Engineer: The target is an HPr-rel-A system PqqD family peptide chaperone from Burkholderiales, possibly one domain of it: MRWRSAPDDEFLWAEWDREFVVFHRPSGQTHFVNAASAALLREILLEPMDALDASRALAAQSPDATDPDADFARYVFGLLVRFEELGLVVRVSP

The starting binder is a nanobody: QVQLVETGGGLVQPGGSLRLSCAASGFTISSYYTGWARQVPGKGLEWVSYILSDGSIYYQDSVKGRFTISRDNAKSTVYLQMNSLKPEDTAVYYCATGFYDSKYGKGIKSWGQGTQVTVSS

Here is the predicted structure of the unmutated complex.
Amino acid sequence: MRWRSAPDDEFLWAEWDREFVVFHRPSGQTHFVNAASAALLREILLEPMDALDASRALAAQSPDATDPDADFARYVFGLLVRFEELGLVVRVSP
Amino acid sequence: QVQLVETGGGLVQPGGSLRLSCAASGFTISSYYTGWARQVPGKGLEWVSYILSDGSIYYQDSVKGRFTISRDNAKSTVYLQMNSLKPEDTAVYYCATGFYDSKYGKGIKSWGQGTQVTVSS
């Protein structure tokens, strides 16, 4: 199962200090996101990925640059499911 | 589509009570944390109370003993019973829901439109 971010023009981003805020134009909703969620939506999921590949891409942005464990992959999977429910990502057929 | 609708705000006298409701749709409410935050005039946004997916409940110290949060999964609704209200409780109250992981924390948080609570003589 693979996901891709919704089209970039659907998002309006604001950043300050330690937080990211995104307005999603089609839903009219505002979300507060952590750095991992922002990286997923703005950078990593510009290309379709499954949860494992997305978690590896996220981990690769860290100074530690180690393979993610199963707990982290499950965390990323949960984020992707939530993003899809919110309309921020879409499923991509094989 | 996820939606959160707050109701139950209003004007009350000090010592009074209000019950806020947050009706949620587009997701399984028990799969995420849901709770309340408030925007106090002249201050930033502050959390009030949350229910985690596992049923664990948390309150800000200033509301403990006066406010009670509850969740009705069949109605997809979270409630905040506010008793012994003080002028300091005056705020716009927002329902918030989001993904929480015990190891990695919160990832994304979504908000309703808010409901005004005014505690004044």

Where does it sit?

Analyst: Its CDR3 runs along the target's Q29 to N34 strand and against the helical surface from D71 to L86, while CDR1 meets the target's R82 and E85. Numbering is sequential along each chain, with no antibody scheme. Every structure and binding outcome here is computed, and none is measured.

Engineer: Take the binder mutations T97L and Y104F. T97 only grazes the target's R82; Y104 hydrogen-bonds to D69 and packs against D71, F72 and Y75.

Analyst: Predicted binding is far weaker, with no reliable pose. Both mutations remove a hydroxyl, which may matter beside charged target residues, but their effects can't be separated.

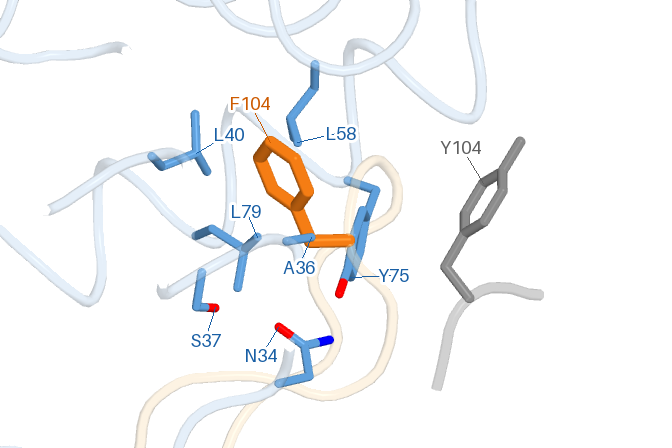
Y104F overlaid on the earlier pose, with target N34, S37, Y75 and L79; old side chains are gray, new ones orange and target residues blue. Only one of the repeated predictions is pictured each time, with dashes for its possible hydrogen bonds; some don't hold up in repeat predictions, and the text doesn't count them.

Engineer: What about F99L with K109Q? F99 rests on the target's Y75, G78 and L79, and K109 meets F32 through both packing and a backbone hydrogen bond.

Analyst: This variant is a better predicted binder and becomes the best design so far. L99 keeps G78 and L79, while Q109 keeps only the backbone bond. Leucine may fit the helix more comfortably, or shedding a positive charge may help.

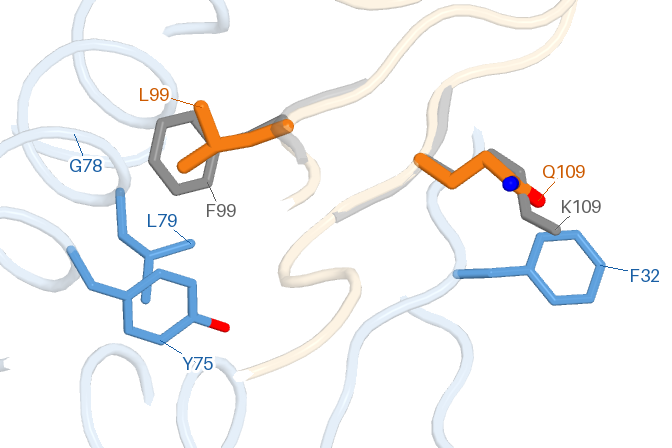
F99L and K109Q with target F32, Y75, G78 and L79.

Engineer: Now K106D and Q109T, whose old residues bond through the backbone to the target's N34 and F32, respectively.

Analyst: Predicted affinity rises, and both are carried forward. The same bonds persist, so contacts don't explain the gain. Threonine may favor strand pairing, and aspartate may suit a target with net negative charge. In this new best design so far, T97 also hydrogen-bonds to the target's R82.

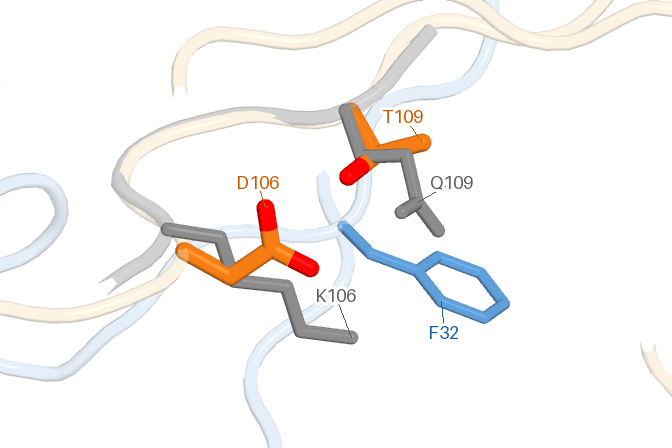
K106D and Q109T with target F32.

Engineer: And F27Q with Y32K in CDR1? Both aromatics lean on the target's R82, and Y32 hydrogen-bonds to E85.

Analyst: The modelled interface deteriorates sharply. Q27 hydrogen-bonds to R82 and K32 forms a salt bridge with E85, but the lysine also brings positive charge close to R82. Repulsion and the loss of both rings plausibly outweigh the new bonds.

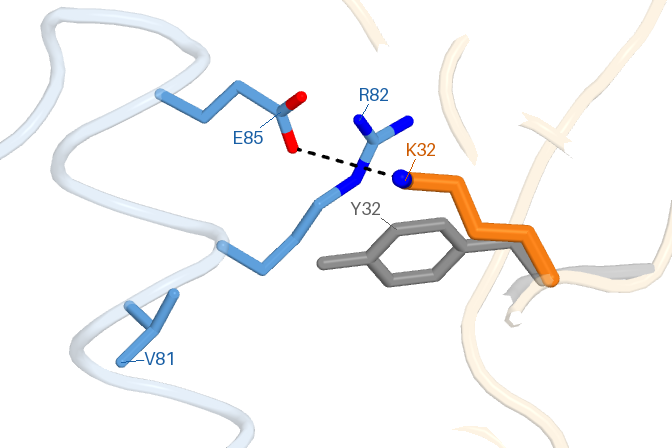
Y32K with target V81, R82 and E85.

Engineer: How do I108M and S110D fare? I108 nestles among the target's H31, V33, F83 and L86, and S110 hydrogen-bonds to H31.

Analyst: They make a much poorer predicted binder. M108 additionally reaches L88 and D110 gains a salt bridge with R82, yet the binder's F27 and T97 lose that arginine. The new pairing may disrupt a better arrangement.

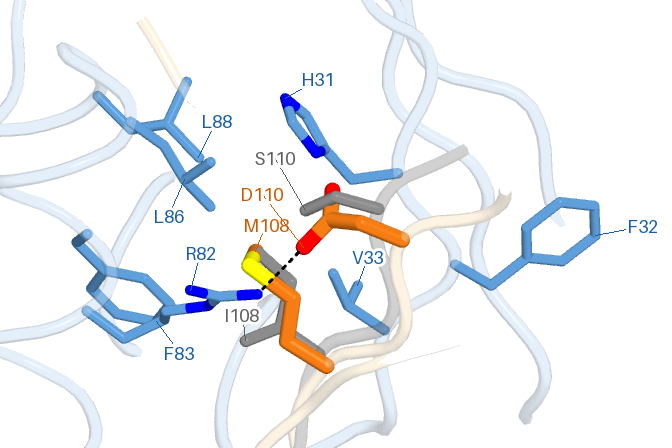
I108M and S110D with target H31, V33, R82, F83, L86 and L88.

Engineer: Consider D106G and S110G, at the backbone bond to the target's N34 and the hydrogen bond to H31.

Analyst: Predicted affinity falls steeply, and no pose is convincing. The glycines may loosen CDR3, and G110 has no hydroxyl to offer H31.

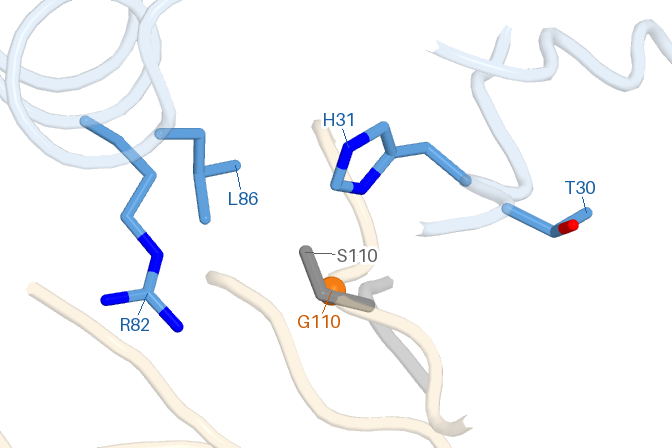
S110G with target T30, H31, R82 and L86.

Engineer: What of L99N and I108P? L99 covers the target's G78 and L79, and I108 fills the pocket by V33 and F83.

Analyst: Predicted binding is much weaker, without a dependable pose. Asparagine probably suits a nonpolar patch badly, and proline could distort the segment paired with the target's strand.

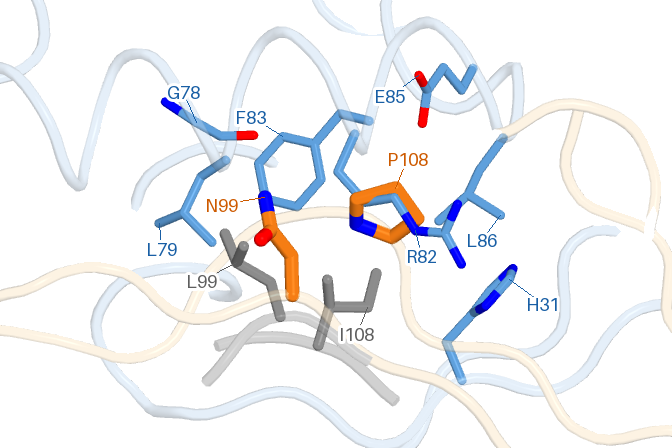
L99N and I108P overlaid on the earlier pose, with target H31, G78, L79, F83 and L86.

Engineer: Suppose Y32K comes with D106S. Y32 contacts the target's R82 and E85, and D106's backbone holds N34.

Analyst: The variant is a far poorer predicted binder. K32 pairs with E85 but sits near R82, which the binder's F27 and T97 release, and S106 only brushes N34 and Y75. Either disturbance could contribute.

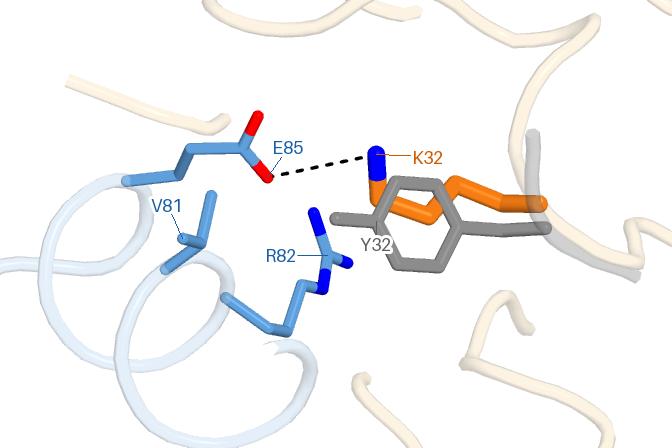
Y32K with target V81, R82 and E85.

Engineer: Next come G105L and S110Q. G105 scarcely meets the target's N34 and Y75, while S110 bonds to H31.

Analyst: Predicted affinity drops greatly, and the pose changes. L105 occupies the pocket I108 filled and pairs with the target's F32, while Q110 has no lasting contact. The added leucine may encourage a less favorable alignment of CDR3.

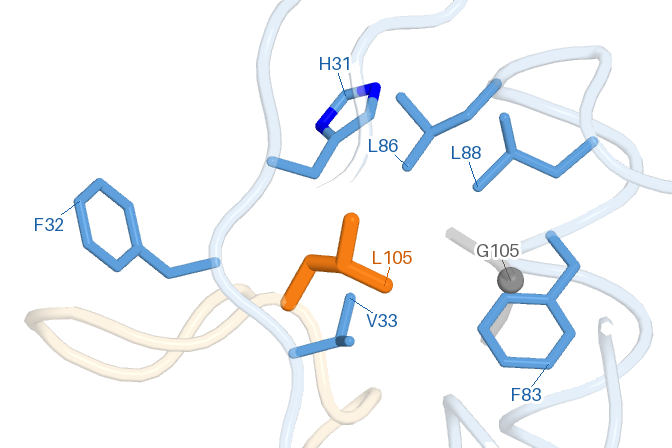
G105L with the old binder overlaid on the new pose, near target H31, F32, V33, F83 and L86.

Engineer: How about F27Q with T109Y? F27 lies on the target's R82, and T109 pairs with the backbone of F32.

Analyst: Predicted binding is weaker. Q27 hydrogen-bonds to R82 and Y109 adds packing on F32, but backbone bonds from the binder's D106 to N34 and W111 to T30 disappear. The bulky ring may strain the strand pairing, though Q27 could share the cost.

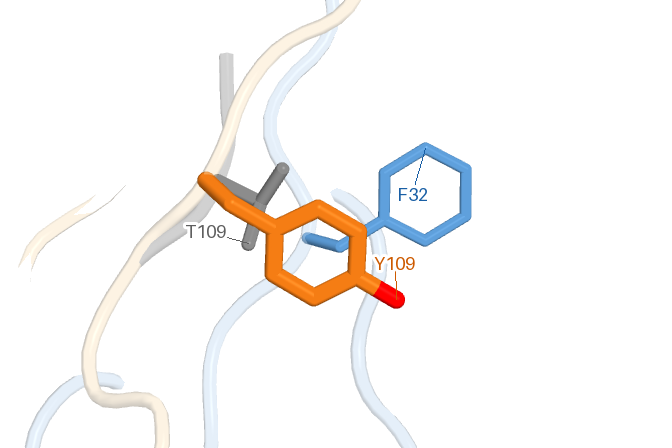
T109Y with target F32.

Engineer: And Y104K with T109N? Y104 packs against the target's D71, F72 and Y75, with a backbone bond to Y75; T109 pairs with F32.

Analyst: The modelled interface deteriorates severely, leaving no trustworthy pose. Lysine likely can't replace a ring among aromatics, and asparagine favors strands less than threonine does.

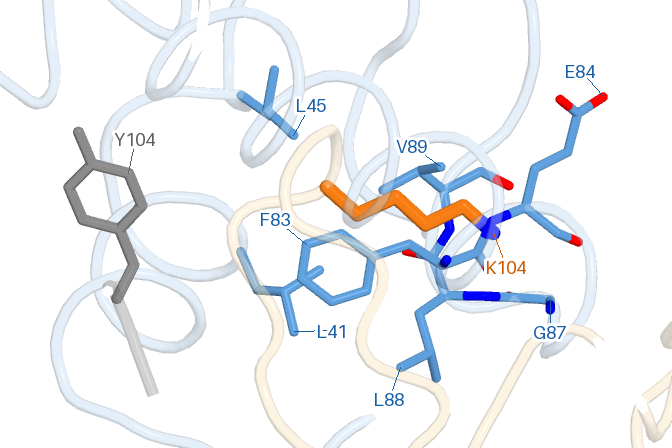
Y104K overlaid on the earlier pose, with target L41, L45, F83, E84 and L88.

Engineer: Take F27L and L99P, replacing residues that rest on the target's R82 and on G78 and L79, respectively.

Analyst: Predicted affinity falls a long way. L27 still meets R82, but P99 leaves the nonpolar patch, and the bonds from the binder's Y32 to E85 and T97 to R82 vanish. Proline may reshape the start of CDR3.

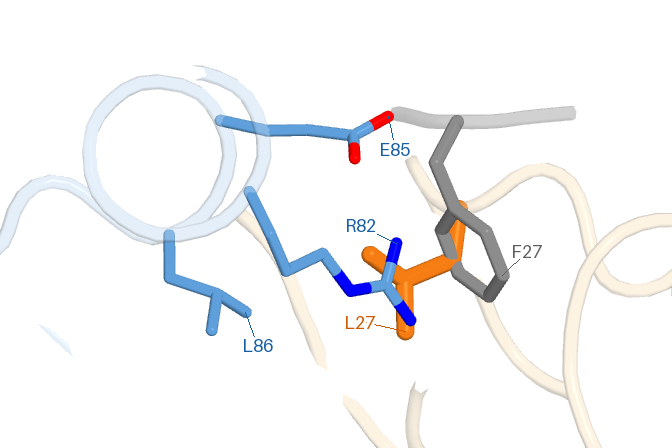
F27L with target R82, E85 and L86.

Engineer: What if L99P accompanies D106L? L99 touches the target's G78 and L79, and D106's backbone bonds to N34.

Analyst: That is a much poorer predicted binder. L106 keeps its bond, but P99 trades the patch for R82, and the binder's K103 loses its salt bridge with D69. Both P99 variants abandon the patch, suggesting proline fits badly here.

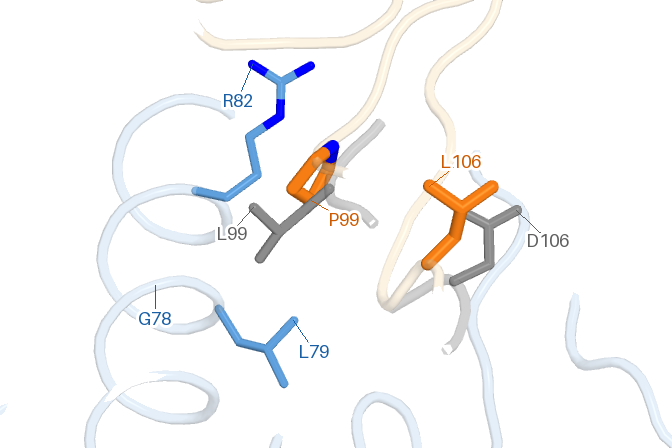
L99P and D106L with target G78, L79 and R82.

Engineer: Now D106G with S110E, where the old residues hold the target's N34 and H31.

Analyst: Predicted binding weakens greatly. Both bonds survive, but those from the binder's T97 to R82 and W111 to T30 don't. Glutamate may be too long for this spot, or glycine too flexible.

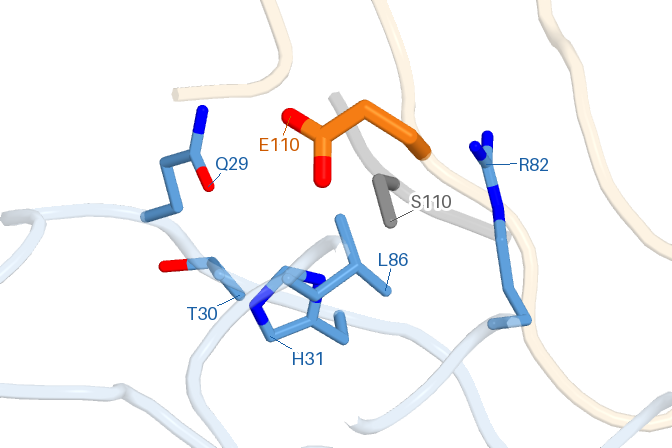
S110E with target T30, H31, R82 and L86.

Engineer: What happens with F27E and G105M? F27 leans on the target's R82, and G105 lightly brushes N34 and Y75.

Analyst: The modelled interface deteriorates markedly. E27 loses the R82 packing and lies near the target's E85, where repulsion is likely. M105 hardly reaches Y75, offering little in return.

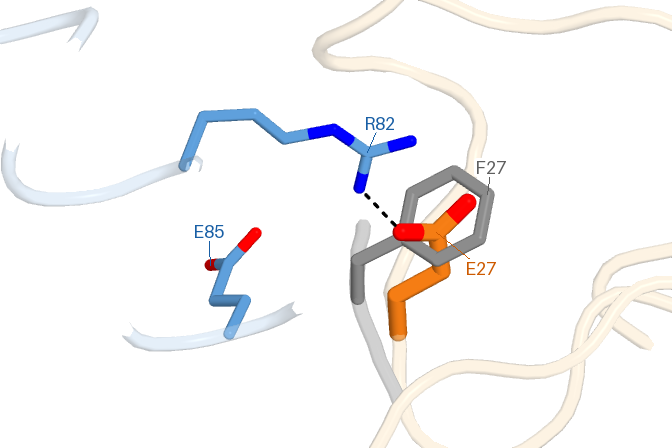
F27E with target R82 and E85.

Engineer: And Y32K with S53G? Y32 meets the target's R82 and E85, while S53, in CDR2, has no consistent contact.

Analyst: Predicted affinity is far lower. K32 sits by R82 without an E85 salt bridge, and G53 stays out of contact. All the K32 variants share this charge clash, making it the likely cause, though an indirect effect of glycine remains possible.

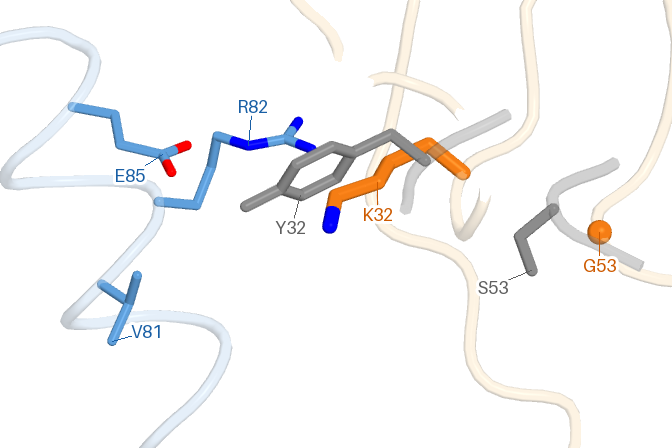
Y32K and S53G with target V81, R82 and E85.

Engineer: Consider T97S and S110R. The old residues hydrogen-bond to the target's R82 and H31, respectively.

Analyst: Predicted binding is far weaker, and no credible pose emerges. A long, positive side chain at 110 could crowd H31 or repel R82, though T97's lost methyl may also matter.

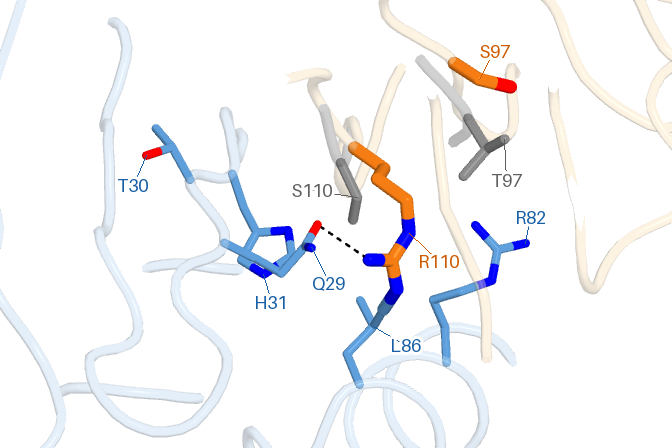
T97S and S110R with target T30, H31, R82 and L86.

Engineer: What about Y104V with T109Y? Y104 lies against the target's D71, F72 and Y75, and T109 pairs with F32.

Analyst: Predicted affinity falls sharply. V104 retains F72 and Y75 and gains a backbone bond to N34, but loses D71. Y109 packs on F32, while the binder's W111 again loses its bond to T30. The other T109Y variant suffers less, hinting that valine is too small at 104.

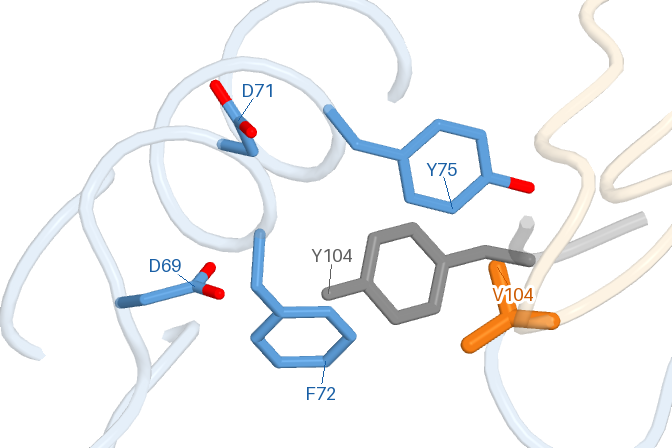
Y104V with target D69, D71, F72 and Y75.

Engineer: Which design is best overall?

Analyst: The one carrying F99L, K106D and K109T relative to the start. Its predicted binding is far stronger than the starting design's, though confidence in the interface is moderate. Its sequence is: QVQLVETGGGLVQPGGSLRLSCAASGFTISSYYTGWARQVPGKGLEWVSYILSDGSIYYQDSVKGRFTISRDNAKSTVYLQMNSLKPEDTAVYYCATGLYDSKYGDGITSWGQGTQVTVSS

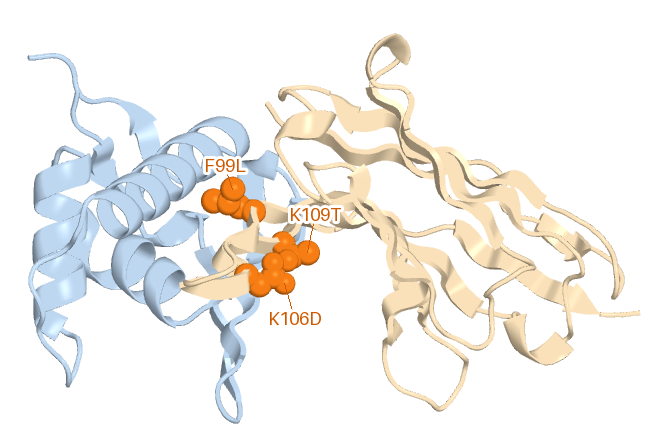
The final complex, with the target pale blue, the binder pale orange and side chains changed from the start as orange spheres.

Engineer: So what does this target want from a binder?

Analyst: The predictions favor a CDR3 paired with the target's T30 to N34 strand through the backbones of D106, G107, T109 and W111, with a small hydroxyl at 110 for H31. They favor branched hydrophobic residues at binder positions 99, over the target's G78 and L79, and 108, in the pocket by V33 and F83. Binder Y104 suits the target's F72 and Y75, and K103 pairs with D69. Around the target's R82 and E85, they favor keeping the binder's F27, Y32 and T97.

They disfavor lysine at binder position 32, acid at 27, proline at 99 or 108, and larger residues at 105 or 110. Since mutations come in pairs, these individual preferences are inferences, but extra contacts repeatedly fail to help when the strand pairing or the network around R82 gives way.